The target is a GNAT family protein from Paenibacillus.

Target sequence: MFYKDAICGIIGFNSVNWRQKHISIGYWLGQQFQGKGIITQACAALVDHAFQEMNLHRVEISTAVENFKSRAVPERLGFKEEGIARQSAWLYDQFIDHVVYGMLAEEWKARPVK

Starting nanobody, numbered sequentially along the chain: QVQLVESGGGLVQAGDSLRLSCAASGRTSLIPNVAWFRQAPGKEREFVAAIILVLGIIYYADSVRGRFTISKDNAKNTVNLRMNSLKSEDTAIYYCAATFQILLGLQYEQELYKYWGQGTQVTVSS

Predicted complex (target, then binder):
Amino acid sequence: MFYKDAICGIIGFNSVNWRQKHISIGYWLGQQFQGKGIITQACAALVDHAFQEMNLHRVEISTAVENFKSRAVPERLGFKEEGIARQSAWLYDQFIDHVVYGMLAEEWKARPVK
Amino acid sequence: QVQLVESGGGLVQAGDSLRLSCAASGRTSLIPNVAWFRQAPGKEREFVAAIILVLGIIYYADSVRGRFTISKDNAKNTVNLRMNSLKSEDTAIYYCAATFQILLGLQYEQELYKYWGQGTQVTVSS
């Protein structure tokens, strides 16, 4: 289920669609994870890799609507909030809504911070 | 599929230096974490060092801090472990391990590494 309530986290690519040039990033943050710049830096590095080394077109992040800690990551990086996928995930014996964030290669290249 | 191959092990004297290399083949573009572990005779496998490639962040076990250096060699596309001031206690089989995930504060957890090399023997005699 989860790794300890320590200051820890895991982030990586969930899936890739080479034909559509689309990839998703997922992450899990320990409950006491401080939410420092390091998770945002790690996410940015994965987005860079997806666009620069893998030549993909779109990166997607989806997370539970009420998980504001997780939502802050794509928001800090300038992802576009694209909508809510109703009851698209199963958590704690119930279906929950996810918010979908997207980033396009040209949007990433144009962002003001490097 | 990713395959890892270690090289550089051997027999050396206490105080000597040795450099291990880890070469990856296959689908390596998705490997952000590489680590070295070691297993001495009769002991459990233990963490030695790790590097988060995309961030350049490096971790060391306390027992090797200041003596060992992990680094990426871009020219050879390897992850190296330079071991200085070797001691008899450093005698072990050294394993290269890798995963597709970035491990924040979890580098020492061997179960989180999906790919493992076959190991290279380092023997330090006095």

Every structure and binding effect described here is a computational prediction, and none has been measured.

## Candidate 1: L106E

Leu106, in the binder's CDR3, rests against the target's Cys8 and Ile10. With L106E on the binder, predicted binding falls sharply relative to the starting design, which remains the current lead. The variant cannot be placed on the target with confidence. Glutamate probably suits this greasy patch poorly, because burying a charge means giving up water without gaining a partner.

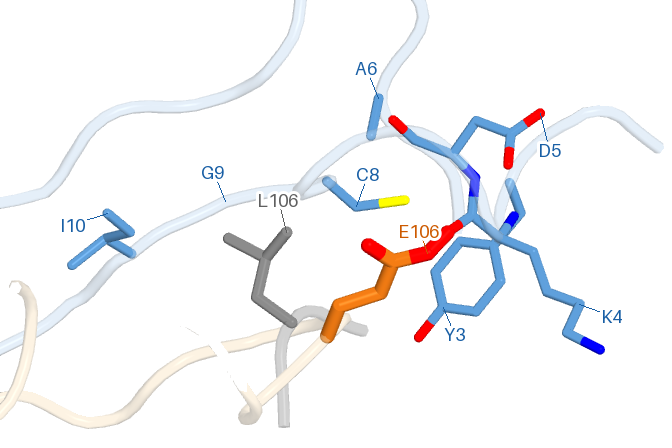
L106E near the target's Cys8, Gly9 and Ile10, with the old side chain in gray, the new one in orange and target residues in blue. Throughout, dashed lines are the polar contacts of just the one model drawn; the description keeps to bonds found in a majority of the models.

## Candidate 2: L112Y

Leu112, further along CDR3, makes no consistent contact with the target. The L112Y variant roughly matches the current lead in predicted affinity and is not kept. The longer tyrosine does reach the target's Ile10, but a new contact need not bring a net benefit.

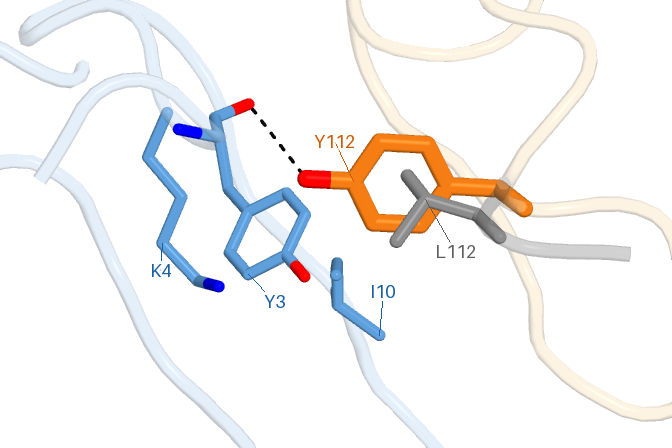
L112Y with the target's Tyr3, Lys4 and Ile10.

## Candidate 3: I102M

The binder's Ile102, in CDR3, forms a backbone hydrogen bond with the target's strand at Ile11, and its side chain touches Ile11 and the helix residues Ala42 and Leu46. The predicted outcome of I102M is a loss of binding, so the lead stands.

Methionine keeps all these contacts, and the binder's Leu106 even gains one with the target's Tyr3, so the contacts do not explain the loss. Possibly isoleucine, which is branched next to the backbone and favors strands, holds this segment in shape better than flexible methionine.

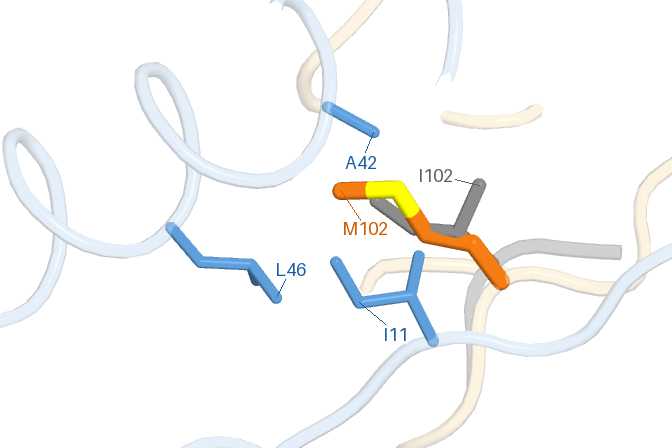
I102M with the target's Ile11, Ala42 and Leu46.

## Candidate 4: L103F

The neighboring CDR3 residue, Leu103, lies against the target's Ile10. L103F sends predicted binding far below that of the current lead, and the mutation is dropped. No reliable pose emerges. Both side chains are hydrophobic, so the likelier problem is shape: a broad, rigid ring may not fit where leucine does.

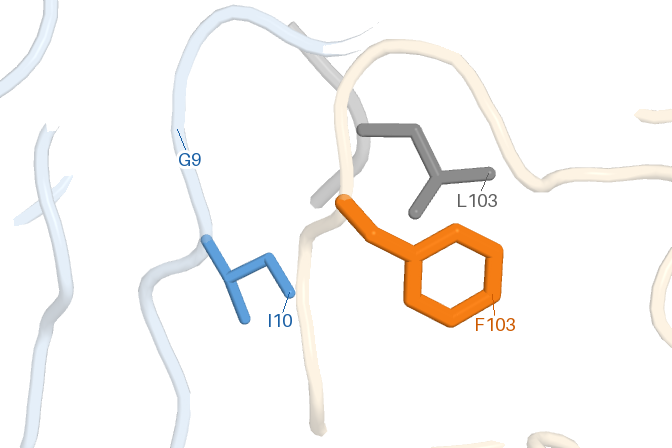
L103F beside the target's Gly9 and Ile10.

## Candidate 5: L112I

This mutation swaps the binder's Leu112, which has no stable target contact, for its isomer. Modelled affinity for L112I is greatly decreased, and the lead is unchanged. The binding pose becomes uncertain, which the contacts cannot account for. Since tyrosine is tolerated here, branching next to the backbone may disturb the shape of CDR3, but that is only a guess.

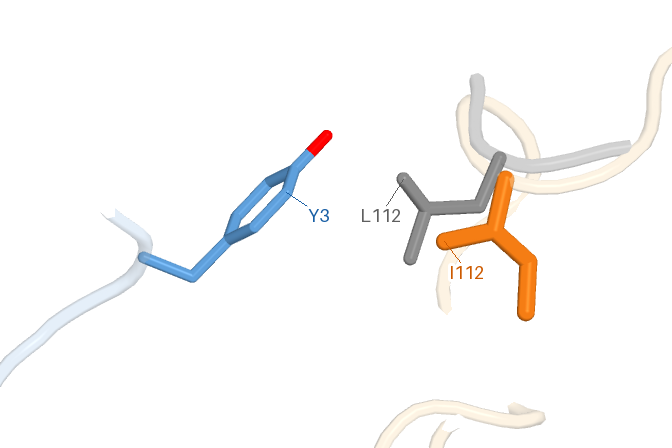
L112I laid onto the current lead's pose, with the target's Tyr3.

## Candidate 6: P32L

Pro32, in the binder's CDR1, has no lasting contact with the target. The computed outcome of P32L is a gain in binding, and this variant becomes the current lead.

Leu32 now meets the target's Phe13 on the strand and Leu46 on a helix. Elsewhere, the binder's Leu30 gains the target's Trp18 and its Val54 gains the target's His49, while its Ile102 loses the target's Ala42. Leucine probably covers hydrophobic surface that proline cannot reach, and removing the proline ring may also let CDR1 settle more comfortably.

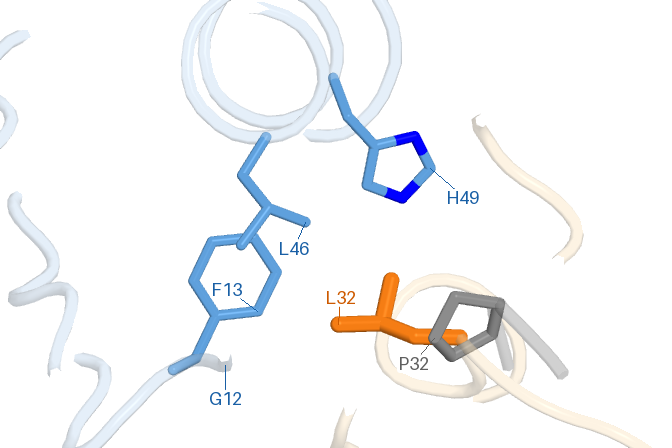
P32L with the target's Gly12, Phe13, Leu46 and His49.

## Candidate 7: L103S

Here the binder's Leu103, which contacts the target's Ile10, becomes small and polar. With L103S, predicted binding is down against the current lead, so leucine stays.

Serine only grazes the target's Gly9, and a backbone hydrogen bond between the binder's Gly105 and the target's Ile7 disappears. Serine is probably too short and too polar to cover Ile10. Together with the phenylalanine result, this suggests a narrow preference for size and shape.

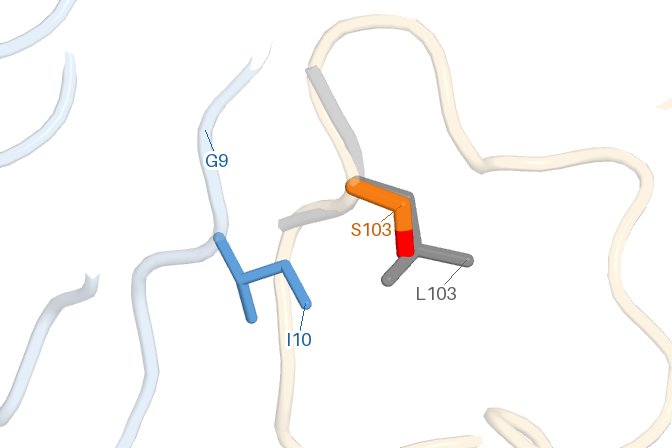
L103S beside the target's Gly9 and Ile10.

## Candidate 8: L106Y

The binder's Leu106, in contact with the target's Cys8 and Ile10, is replaced by an aromatic residue. The L106Y variant has about the same expected affinity as the current lead and is not carried forward.

Tyrosine keeps both contacts and adds the target's Gly9 and Trp28, but the bond from the binder's Gly105 to the target's Ile7 is lost. These changes may cancel. The position seems to accept a larger, mostly nonpolar side chain much more readily than a negative charge.

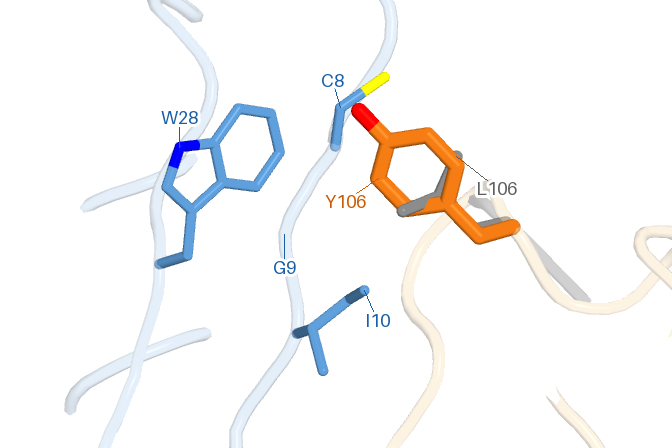
L106Y with the target's Cys8, Gly9, Ile10 and Trp28.

## Candidate 9: L104F

In the current lead, Leu104 of CDR3 touches only the target's Gly9, to which it also makes a backbone hydrogen bond. L104F brings a predicted gain in binding, and the lead becomes P32L/L104F.

Phe104 keeps its hold on Gly9 and reaches the target's helix residues Ile38, Ile39 and Ala42. The binder's Phe100 gains a backbone hydrogen bond with the target's Phe13, although its Val54 loses the target's Ala45. Glycine has no side chain, which plausibly leaves room for a ring to fill the space between strand and helix.

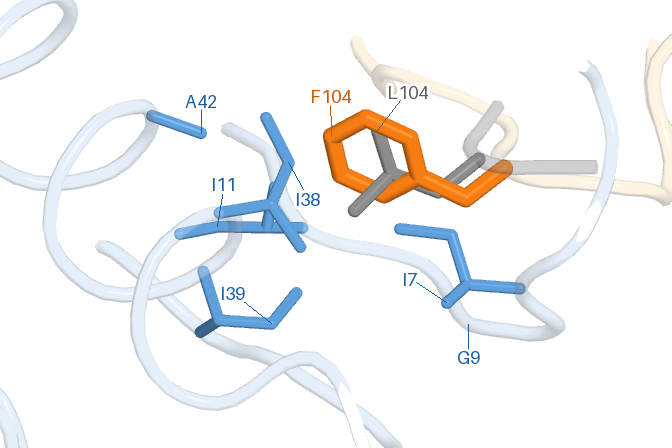
L104F with the target's Ile7, Gly9, Ile11, Ile38, Ile39 and Ala42.

## Candidate 10: I57T

Ile57, in the binder's CDR2, has no regular partner on the target. Predicted binding is flat with I57T, and the lead is retained. Threonine finds no partner either, so making this position more polar appears to matter little to the interface.

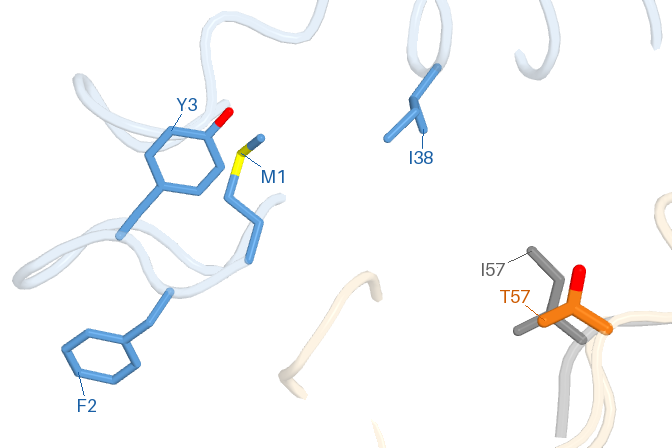
I57T with the target's Met1, Phe2, Tyr3 and Ile38.

## Candidate 11: S29I

Ser29 in CDR1 hydrogen-bonds through its backbone to the target's His49. The S29I variant has lower computed affinity than the current lead and is set aside.

Isoleucine keeps the bond and adds contacts with the target's Trp18, His49 and Met54. Next door, however, the binder's Leu30 loses the target's Phe13, Val16 and Trp18. The bulkier residue seems to displace a neighbor that uses this surface more effectively.

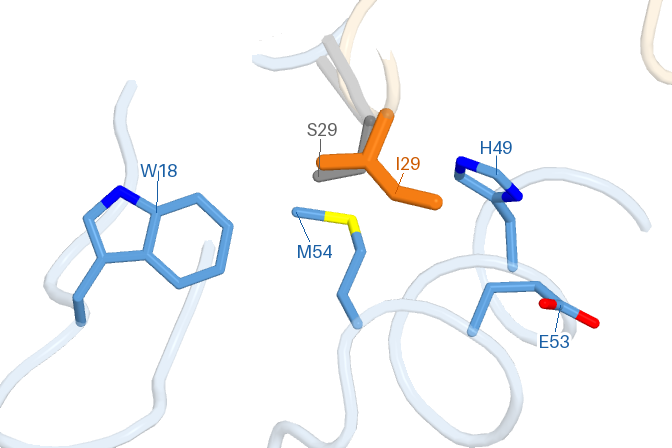
S29I with the target's Trp18, His49, Glu53 and Met54.

## Candidate 12: N33Q

Asn33 follows Leu32 in the binder's CDR1 and makes no consistent target contact. The modelled outcome of N33Q is a gain in binding, making P32L/N33Q/L104F the current lead.

Glutamine also stays clear of the target, so contacts offer no explanation. It carries the same amide group one carbon further out, which might help support the binding loops from within the nanobody.

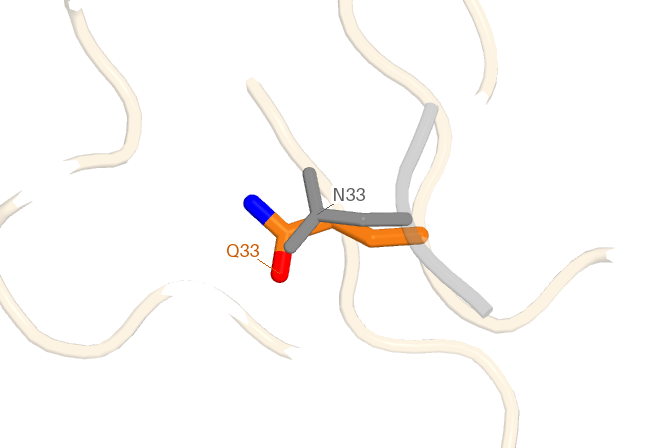
N33Q, with no target residue close enough to be drawn.

## Candidate 13: L103V

The binder's Leu103, still against the target's Ile10, is shortened but kept hydrophobic. Predicted binding goes down with L103V, and the lead holds.

Valine merely brushes the target's Gly9. The binder's Leu30 also loses the target's Phe13 and Met54, and its Phe100 loses the backbone bond to Phe13. Hydrophobicity alone is evidently not enough: leucine seems to have the reach that serine and valine lack, without the bulk of phenylalanine.

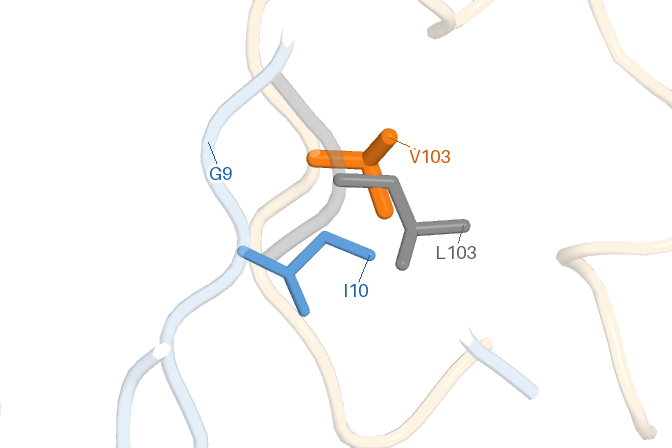
L103V beside the target's Gly9 and Ile10.

## Candidate 14: F100M

Phe100 in CDR3 engages the target's Phe13 through a backbone hydrogen bond. The F100M variant is about level with the current lead in predicted affinity and is not adopted. Methionine preserves the bond, though the binder's Leu30 loses contact with the target's Phe13. The ring is probably dispensable because this position interacts through its main chain.

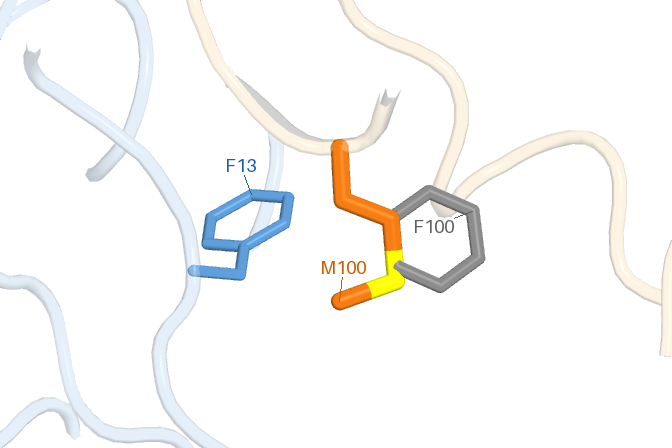
F100M with the target's Phe13.

## Candidate 15: L32P

This mutation restores the binder's original proline in place of Leu32, which touches the target's Phe13 and Leu46. The predicted outcome of L32P is a large loss of binding, so Leu32 stays.

Proline makes only marginal contact with Leu46. The binder's Leu30 loses the target's Phe13 and Trp18, and its Phe100 loses the backbone bond to Phe13. The reversal shows that Leu32 still matters alongside Gln33 and Phe104, and suggests that it steadies both CDR1 and CDR3 against the target.

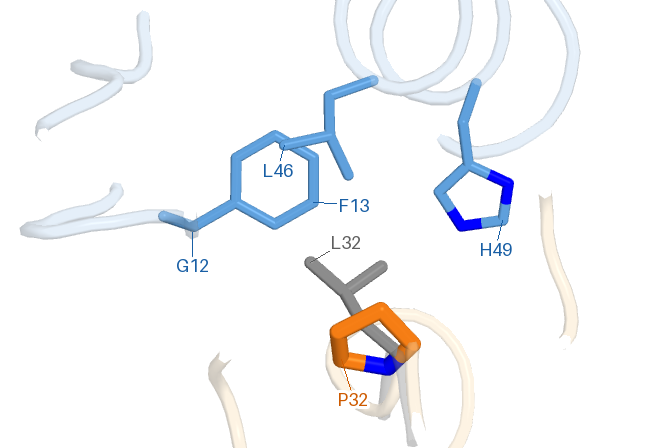
L32P with the target's Gly12, Phe13, Leu46 and His49.

## Candidate 16: R27Y

Arg27 in CDR1 leans against the target's Trp18. With R27Y, computed binding is essentially flat, and the lead is unchanged. Tyrosine keeps the contact. Both side chains have flat groups that can lie against tryptophan, so the positive charge does not appear essential.

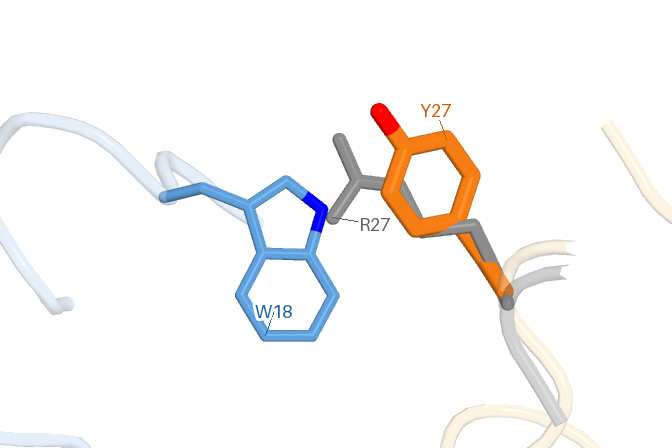
R27Y with the target's Trp18.

## Candidate 17: E109W

Glu109 in CDR3 touches Tyr3, in a loop near the target's N-terminus. E109W produces no real change in predicted binding and is not kept. Tryptophan forms no stable target contact, which suggests that the glutamate's contact contributes little.

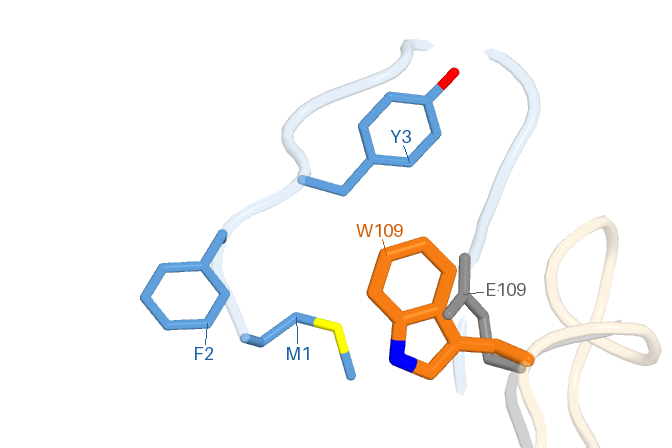
E109W with the target's Met1, Phe2 and Tyr3.

## The resulting design

The best design overall is P32L/N33Q/L104F. It has a confidently modelled interface and is predicted to bind far better than the starting nanobody.

Final sequence: QVQLVESGGGLVQAGDSLRLSCAASGRTSLILQVAWFRQAPGKEREFVAAIILVLGIIYYADSVRGRFTISKDNAKNTVNLRMNSLKSEDTAIYYCAATFQILFGLQYEQELYKYWGQGTQVTVSS

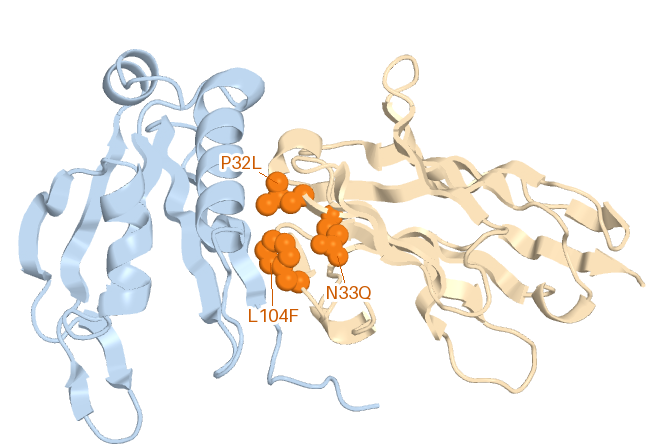
The whole final complex, with the target in pale blue, the binder in pale orange and the side chains that differ from the start as orange spheres.

## What this target wants

The predictions favor a binder that pairs its backbone with the target's strand and covers the surrounding hydrophobic surface. In CDR3, positions 100, 102 and 104 hydrogen-bond to the target's Phe13, Ile11 and Gly9, respectively. Position 100 accepts phenylalanine or methionine, while 102 prefers isoleucine to methionine. Position 104 favors phenylalanine, which in the final model reaches the target's Phe33, Ile38, Ile39 and Ala42. Against the target's Ile10, binder position 103 does best with leucine, and 106 takes leucine or tyrosine.

In CDR1, the predictions favor Leu32 against the target's Phe13 and Leu46, and a small Ser29 that leaves Leu30 free to meet the target's Phe13, Val16, Trp18 and Met54. Glutamine is preferred at binder position 33 despite making no direct contact. CDR2's Val54 and Leu55 add contacts with the target's helical surface, though neither is varied here. Binder positions 27, 57 and 109 each tolerate the one substitution tried.

The predictions disfavor proline at binder position 32, isoleucine at 29 or 112, glutamate at 106, and phenylalanine, serine or valine at 103. Extra contacts alone are a poor guide, especially when a new side chain gains them at a neighbor's expense.